The target is a MerR family transcriptional regulator from Clostridium, possibly just one domain of it. The site is mostly helical, with aromatic and aliphatic side chains set among charged ones. The binder is a nanobody, numbered sequentially along its chain.

Target sequence: KELGMSLDEIKEIIQNPNFEKIGDSSSKEAKALAELHKKWLCIYWDKYSKEAHVGVAQMYVYDERFKEYYDKHGDGLAEFLRDAIVEYTRDR

Starting nanobody: EVQLQASGGGLVQPGGSLRLSCAASGITGIVYSMSWYRQAPGKQREVVATIYLIGLTIYQDSVEGRFTISRDMAKNTVYLQMNSLKPEDTAVYFCNAAIVSGGLRSYWGQGTQVTVSS

This is the structural model for those sequences.
């Protein structure tokens, strides 16, 4: 059974009725998404690195097949995921 | 250093099944995605299926519904279950891993031959 973060988990966070709008990468919902993504990465990666976390996030936008698939489920979803992670790793 | 070992190819009749495996070792970063590609004689290498770190799977239209990509993250191994095989699936199959550690790098395994013929 796969233990990774799924598209459904990401959609659940974004579909939260308190989520103000896609694209607000500084929101509580964006921070929660980034924390969930980090938590998931750390299950299989012994040593967290902000640089590697950002690197993975950038690929969500630069990988056209990934971006196209995600954006079918909401305009700008891939970019929002990337922006949320970048904002999260920039804090502190 | 990163090494990918692909296996599971062979000769099967149309309608048959095969399961390919690709084990990755020497990984020093995050595996962003693992993919299967294939190359038939005289054709360009093409992506068949990809599984991403966050669990998304994407398939080439011609194999969707017949092939299933899966992984065992603890073993850094990806599988391709190929059902309802057709002669046009005949190709050398290659696994690929895209790994992030400071930048993105792509690694390729040796090919494994799949032949679908009566």
């Amino acid at each position: 059974k796969e233990l990774g973060m799924s598209l459904d988990e990401i959609k659940e966070i974004i579909q939260n009725p308190n989520f103000e709008k896609i694209g607000d990468s500084s929101s509580k919902e964006a921070k929660a998404l980034a924390e969930l993504h980090k938590k998931w990465l750390c299950i299989y990666w012994d040593k967290y690195s902000k640089e590697a976390h950002v690197g993975v996030a950038q690929m969500y936008v630069y990988d056209e097949r990934f971006k196209e698939y995600y954006d079918k489920h909401g305009d700008g979803l891939a970019e929002f995921l990337r922006d949320a992670i970048v904002e999260y790793t920039r804090d502190r | 250093e990163v090494q990918l070992q692909a296996s599971g190819g062979g000769l099967v009749q149309p309608g048959g099944s095969l399961r390919l495996s690709c084990a990755a070792s020497g990984i020093t970063g995050i595996v962003y995605s693992m993919s299967w590609y294939r190359q038939a004689p005289g054709k360009q290498r093409e992506v068949v299926a990809t599984i991403y770190l966050i669990g998304l799977t994407i398939y080439q239209d011609s194999v969707e519904g017949r092939f299933t990509i899966s992984r065992d993250m603890a073993k850094n191994t990806v599988y391709l279950q190929m059902n309802s095989l057709k002669p046009e699936d005949t190709a050398v199959y290659f696994c690929n891993a895209a790994i992030v550690s400071g930048g993105l790098r792509s690694y390729w395994g040796q090919g494994t031959q799949v032949t679908v013929s009566s």

Every structure and outcome here is computed, with effects drawn from comparing predicted interfaces, and nothing is measured. Each step tests replacements in the binder against the incumbent, the best design so far.

## Step 1: positions 30 and 55

Could p.Ile30Phe with p.Gly55Asn give the binder a tighter hold on the target?

Result: No, a looser hold is predicted. In CDR1, Ile30 rests against target Leu41, Trp45, Ala52 and Val56, a hydrophobic patch that a rigid ring may overfill. Gly55, in CDR2, has no lasting contact. The variant cannot be placed reliably, so the cause is uncertain.

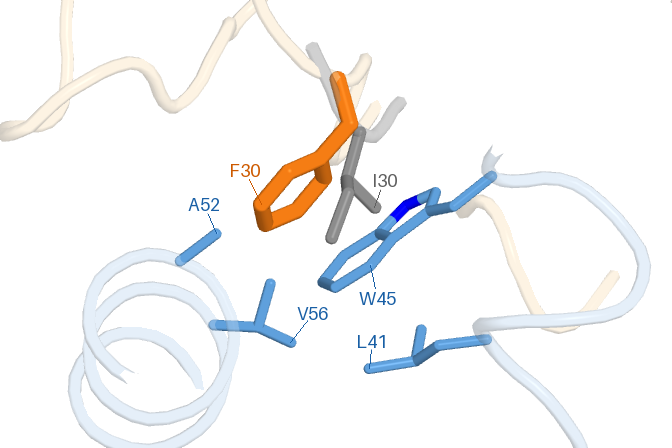
p.Ile30Phe beside target Leu41, Trp45, Ala52 and Val56, with old side chain gray, new orange and target blue. Each close-up shows one of several predicted models, with close polar atoms joined by dashes; the discussion ignores those that don't recur across predictions.

## Step 2: positions 50 and 53

Would the variant with p.Thr50Ser and p.Leu53Tyr bind less well than the incumbent?

Result: Yes, far less well in the prediction. In CDR2, Thr50 hydrogen-bonds to target Arg65, and Leu53 lies against target Trp40 and Leu41. Serine keeps a hydroxyl, whereas tyrosine brings bulk and polarity to a greasy spot, but no dependable pose emerges to separate their effects.

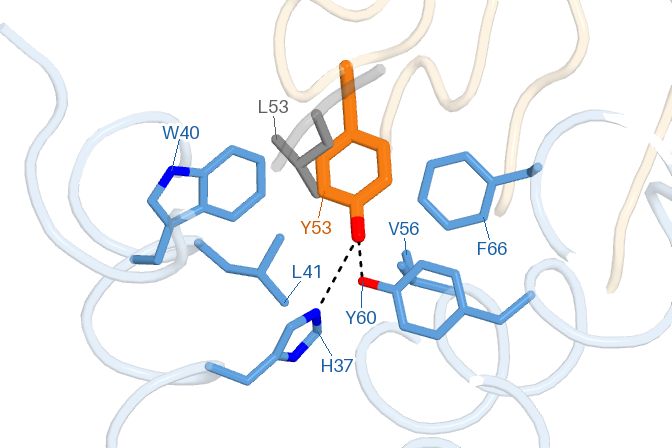
p.Leu53Tyr near target Trp40 and Leu41.

## Step 3: positions 52 and 53

What is the binding outcome of p.Tyr52Arg with p.Leu53Met?

Result: A large predicted reduction. Binder Tyr52 hydrogen-bonds to target Asp63 and leans on target Phe66. Arginine gives up the ring and may repel target Arg65, while methionine is floppier than leucine. The new contacts are unresolved.

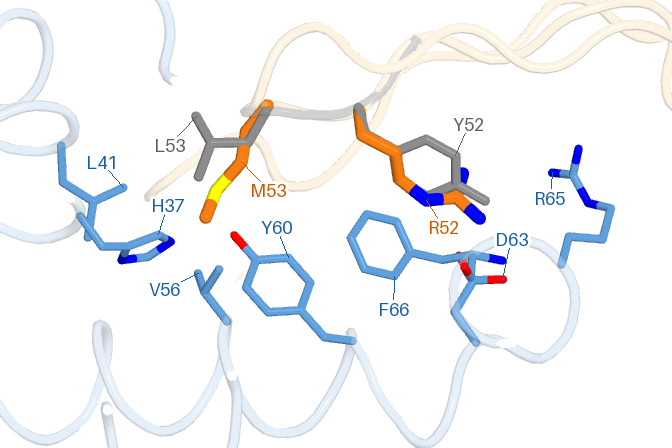
p.Tyr52Arg and p.Leu53Met laid onto the earlier pose, near target Leu41, Asp63, Arg65 and Phe66.

## Step 4: positions 32 and 53

Could p.Tyr32Arg with p.Leu53Gly tighten the hold?

Result: No, the modelled hold is much looser. In CDR1, Tyr32 touches target Met59, Tyr60 and Asp63, hydrogen-bonding to Asp63 and the Met59 backbone. Losing both its ring and the binder's Leu53 side chain probably strips away hydrophobic contact, although the variant has no trustworthy pose.

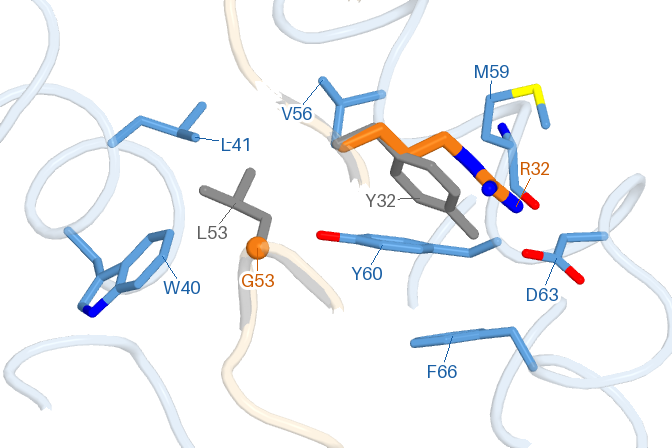
p.Tyr32Arg and p.Leu53Gly laid onto the earlier pose, near target Trp40, Leu41, Met59 and Asp63.

## Step 5: positions 100 and 104

Would p.Val100Pro with p.Leu104Phe leave the binder weaker than the incumbent?

Result: No, it is predicted to bind about as well. In CDR3, proline loses the contacts Val100 makes with target Ala52, Gly55 and Val56, while phenylalanine, like Leu104, meets target Met59. The effects may cancel, or both may be small. The starting design stays the incumbent.

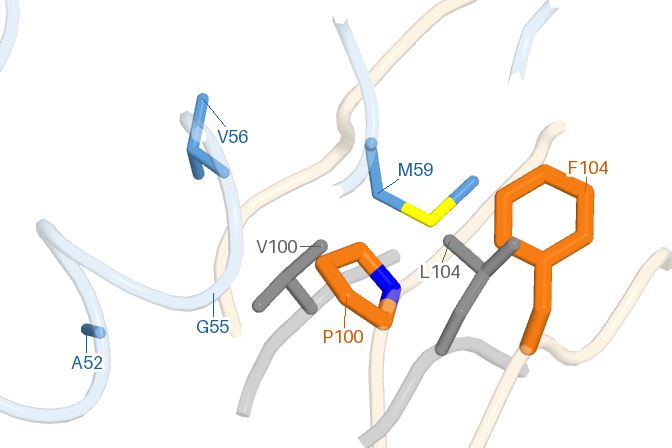
p.Val100Pro and p.Leu104Phe beside target Ala52, Gly55, Val56 and Met59.

## Step 6: positions 98 and 104

What do p.Ala98Leu and p.Leu104Tyr do to binding?

Result: A predicted improvement, and both are carried forward. In CDR3, Ala98 has no stable contact, but leucine reaches target Met59, which Tyr104 also touches. Methionine's flexible, sulfur-bearing chain suits aliphatic and aromatic neighbours, so enclosing it more fully may explain the pair's gain.

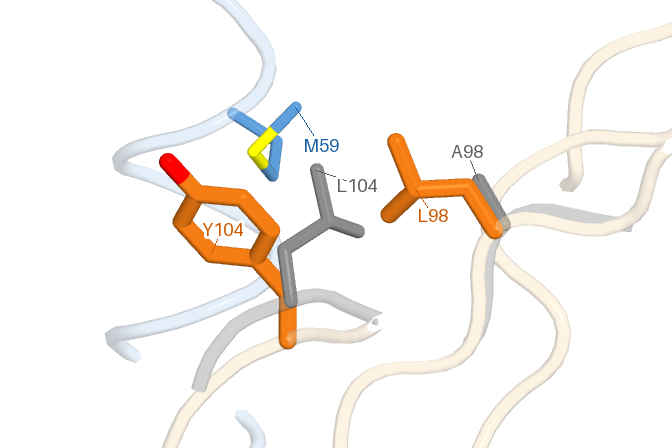
p.Ala98Leu and p.Leu104Tyr around target Met59.

## Step 7: positions 55 and 104

Could p.Gly55Phe with p.Tyr104Phe strengthen the grip?

Result: No, a far weaker grip is predicted, with no reliable pose. Binder Gly55 only grazes target Glu2, and a large side chain may strain its loop. The ring that meets target Met59 also loses its hydroxyl, so either change could matter.

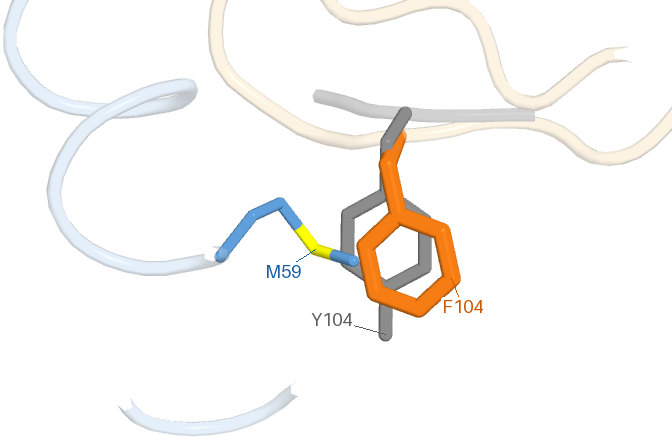
p.Tyr104Phe beside target Met59.

## Step 8: positions 50 and 52

Would the variant with p.Thr50Trp and p.Tyr52Val bind less well?

Result: Yes, much less well by prediction. The incumbent's Thr50 and Tyr52 hydrogen-bond to target Arg65 and Asp63 respectively. Both hydroxyls go, along with the ring against target Phe66. That is a plausible cause, though the variant's placement is uncertain.

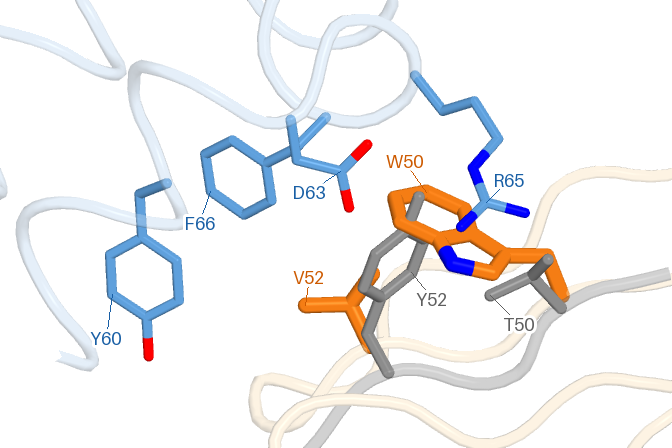
p.Thr50Trp and p.Tyr52Val near target Asp63, Arg65 and Phe66.

## Step 9: positions 31 and 54

What is the binding outcome of p.Val31Thr with p.Ile54Thr?

Result: A computed improvement, making this the incumbent. CDR1 position 31 has no steady contact before or after. In CDR2, Ile54 sits among target Met5, Trp40, Phe66 and Tyr70, whereas the polar Thr54 touches target Glu2 and hydrogen-bonds to its backbone.

The pose shifts as well. Binder Tyr32 trades its hydrogen bonds to target Met59 and Asp63 for one to Tyr60, and gains contact with target Val56 and Phe66. The benefit may come from this whole rearrangement.

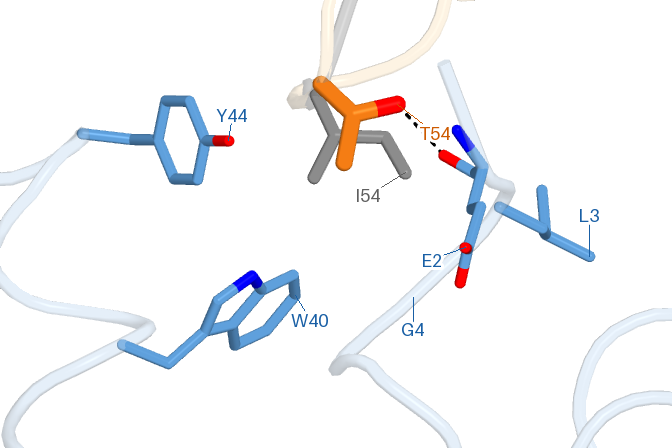
p.Ile54Thr near target Glu2, Trp40 and Tyr44, with the old binder laid onto the new pose.

## Step 10: positions 100 and 104

Could p.Val100Ile with p.Tyr104Phe give a tighter hold?

Result: No, the computed hold is far looser. Binder Val100 fits against target Gly55, Val56 and Met59, and Tyr104 also meets Met59. Adding one carbon and removing one hydroxyl are modest changes, yet no credible pose results, and the contacts do not explain why.

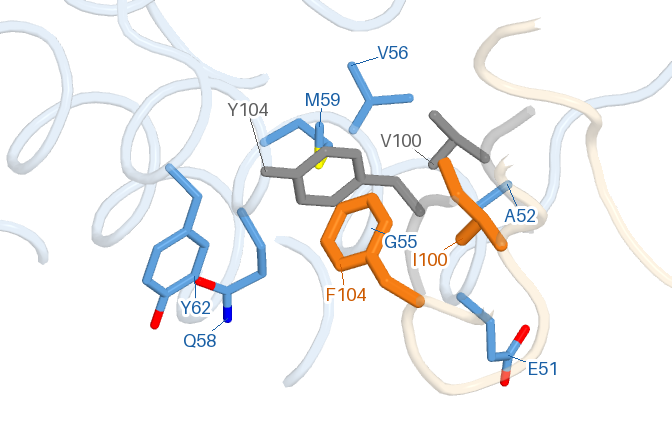
p.Val100Ile and p.Tyr104Phe near target Gly55, Val56 and Met59.

## Step 11: positions 29 and 30

Would p.Gly29Asn with p.Ile30Asp bind less well than the incumbent?

Result: Yes, far less well in the model. In CDR1, Gly29 just brushes target Trp45, while Asn29 forms hydrogen bonds with target Trp45 and Lys47. However, Asp30 hardly reaches the Trp45 that Ile30 rests on, and binder Tyr32 loses its packing with target Tyr60. A charge beside a hydrophobic patch may cost more than the new bonds repay.

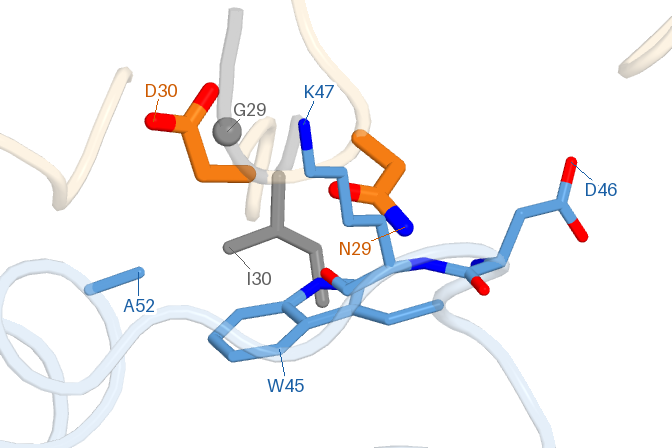
p.Gly29Asn and p.Ile30Asp near target Trp45 and Lys47, with the old binder laid onto the new pose.

## Step 12: positions 32 and 54

How does binding respond to p.Tyr32Val with p.Thr54Gln?

Result: With a large predicted reduction. Binder Tyr32 spans target Val56, Met59, Tyr60 and Phe66, but valine reaches only Gly55 and Met59. Binder Gln54 touches target Trp40 and lacks threonine's bond to Glu2. The pose moves, probably because two anchors are lost together.

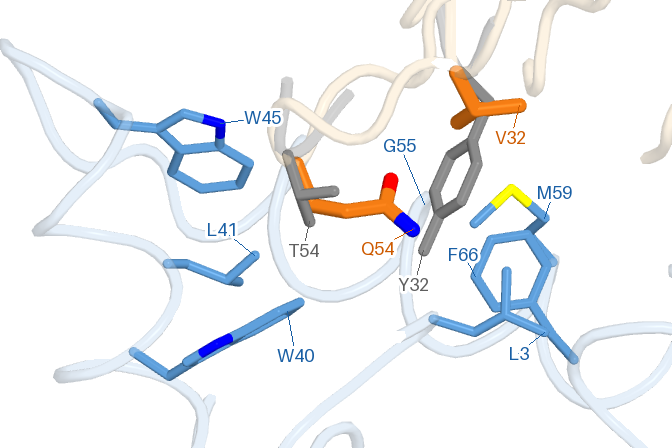
p.Tyr32Val and p.Thr54Gln near target Trp40, Gly55 and Met59, with the old binder laid onto the new pose.

## Step 13: positions 32 and 98

Could p.Tyr32Ile with p.Leu98Ile firm up the hold?

Result: No, it is expected to loosen greatly. Binder Tyr32 and Leu98 both contact target Met59 and Phe66. Isoleucine cannot supply the hydrogen bond to target Tyr60, and its branching near the backbone may fit either position poorly. No convincing pose is available to check this.

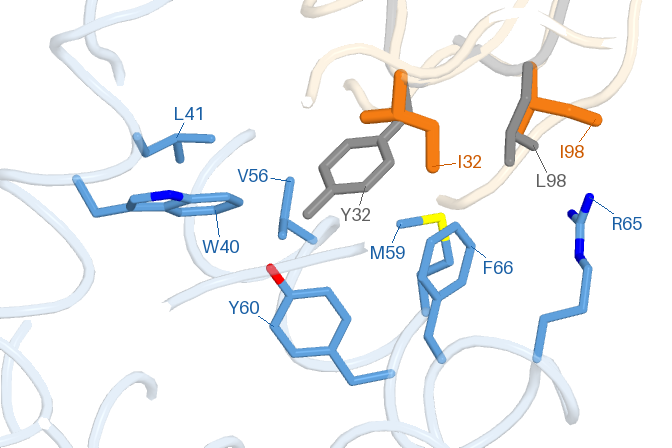
p.Tyr32Ile and p.Leu98Ile laid onto the earlier pose, near target Met59, Tyr60 and Phe66.

## Step 14: positions 54 and 100

Would the variant with p.Thr54Ser and p.Val100Leu bind less well?

Result: Yes, a steep drop is predicted, and the pose is unresolved. Serine could still bond to the target Glu2 backbone but lacks the methyl of binder Thr54. Leucine may be too long for the close fit of Val100 against target Gly55, Val56 and Met59.

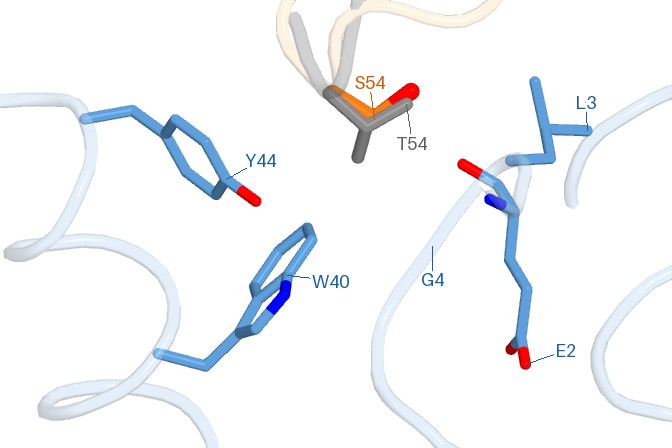
p.Thr54Ser laid onto the earlier pose, near target Glu2, Trp40 and Tyr44.

## Step 15: positions 53 and 102

What is the binding outcome of p.Leu53Ile with p.Gly102Ser?

Result: A predicted improvement, and both join the incumbent. Binder Ile53 lies against target Tyr44, as leucine does, and CDR3 position 102 still only skims target Glu51 and Gly55. Binder Thr54 gains contact with target Trp40. CDR2 may be seated more snugly, but the contacts explain little.

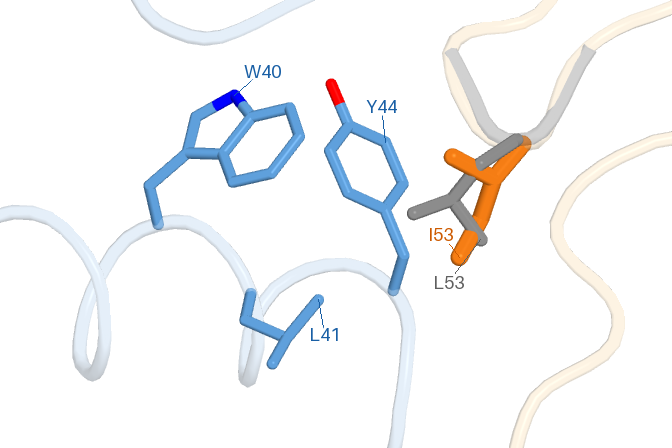
p.Leu53Ile beside target Trp40, Leu41 and Tyr44.

## Step 16: positions 54 and 102

Could p.Thr54Ile with p.Ser102Gly tighten the grip?

Result: No, the modelled grip is looser. Binder Ile54 gives up the bond to target Glu2 and moves to target Ile14, Gln15 and Phe66, while position 102 remains peripheral. The pose shifts and binder Tyr32 returns to its earlier hydrogen bonds, suggesting that Thr54 helps maintain the incumbent's arrangement.

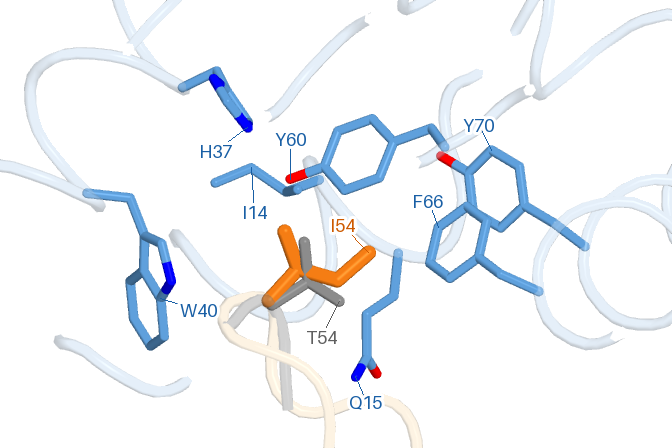
p.Thr54Ile near target Ile14, Gln15 and Phe66, with the old binder laid onto the new pose.

## Step 17: positions 56 and 104

Would p.Leu56Gly with p.Tyr104Phe weaken binding?

Result: Yes, greatly, according to the prediction, and no firm pose remains. In CDR2, Leu56 covers target Lys1, Glu2 and Leu3, which glycine has no side chain to do. Binder Tyr104, against target Met59, again loses its hydroxyl. That replacement recurs in large losses, but is never tested alone.

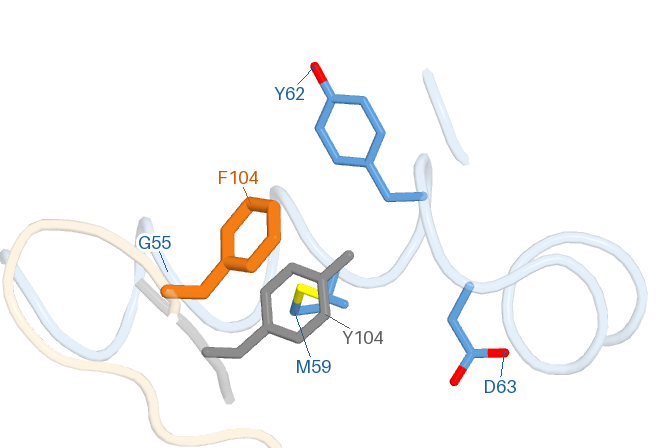
p.Tyr104Phe near target Met59, Tyr62 and Asp63.

## Step 18: positions 53 and 54

What do p.Ile53Leu and p.Thr54Ile do to binding?

Result: They bring a large computed reduction. Binder Leu53 spreads from target Tyr44 onto Trp40, Leu41 and Val56, and Ile54 settles among target Met5, Trp40, Phe66 and Tyr70. Yet the pose shifts, and the hydrogen bonds to target Glu2 and Tyr60 disappear. Extra hydrophobic contact apparently does not make up for leaving the incumbent's pose.

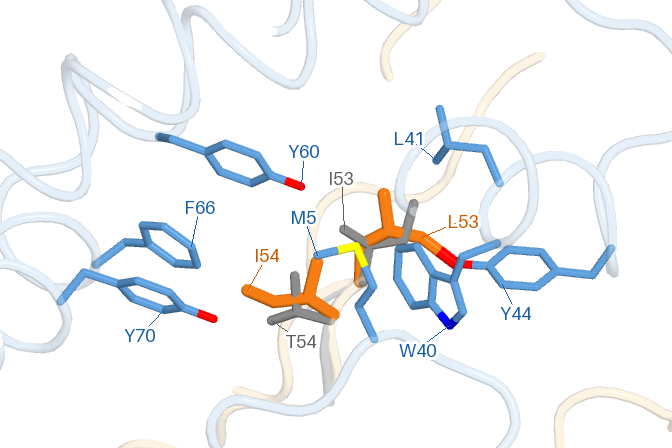
p.Ile53Leu and p.Thr54Ile near target Trp40, Tyr44 and Phe66, with the old binder laid onto the new pose.

## Step 19: positions 53 and 55

Could p.Ile53Phe with p.Gly55Arg give the binder a tighter hold?

Result: No, a much looser hold is predicted. Binder Phe53 reaches beyond target Tyr44 to Trp40, Leu41 and Trp45, while Arg55, like glycine, scarcely meets target Lys1. Binder Thr54 loses its bond to target Glu2, and Ile30 loses target Leu41. The ring may crowd its neighbours, and arginine may be repelled by the lysine.

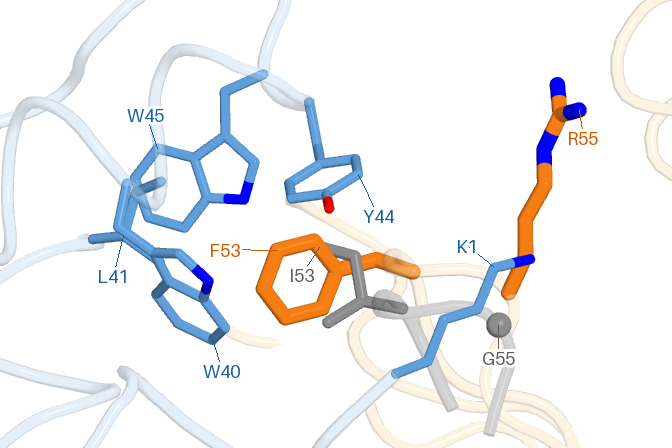
p.Ile53Phe and p.Gly55Arg near target Lys1, Trp40, Tyr44 and Trp45.

## What the target wants

The best design comes from step 15 and carries p.Val31Thr, p.Leu53Ile, p.Ile54Thr, p.Ala98Leu, p.Gly102Ser and p.Leu104Tyr. It is predicted to bind far better than the start, with a confidently modelled interface.

Final nanobody: EVQLQASGGGLVQPGGSLRLSCAASGITGITYSMSWYRQAPGKQREVVATIYITGLTIYQDSVEGRFTISRDMAKNTVYLQMNSLKPEDTAVYFCNALIVSSGYRSYWGQGTQVTVSS

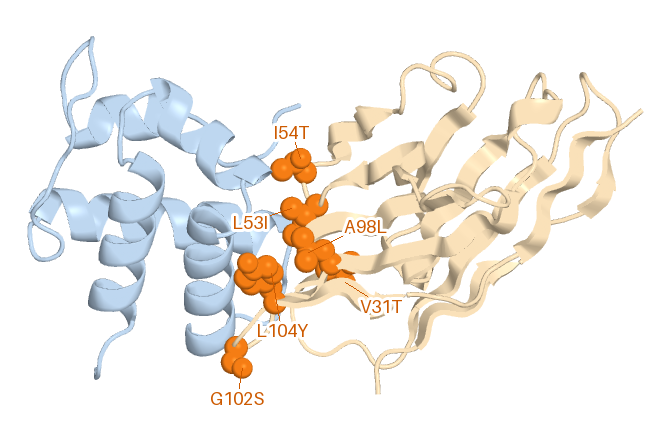
The final complex, target pale blue and binder pale orange, with side chains that differ from the start as orange spheres.

The predictions favor surrounding target Met59 with binder Tyr32, Leu98, Val100 and Tyr104. Tyrosine suits position 32, where it both packs and hydrogen-bonds to target Tyr60, and position 52, where it meets target Leu3 and Phe66 and bonds to Arg65. Aliphatic side chains suit the edges: Ile30 on target Leu41 and Trp45, Ile53 on Tyr44, and Leu56 on the target's first three residues. At binder position 54, the preference is for threonine, which bonds to the target Glu2 backbone while touching Trp40 and Tyr44.

Because replacements come in pairs, individual preferences remain inferences. The predictions disfavor variants that remove the binder's tyrosines, put a charge or ring at 30, put a ring at 53, replace Gly55 or restore isoleucine at 54. They favor side chains that fit the shared pose over those that simply add contacts.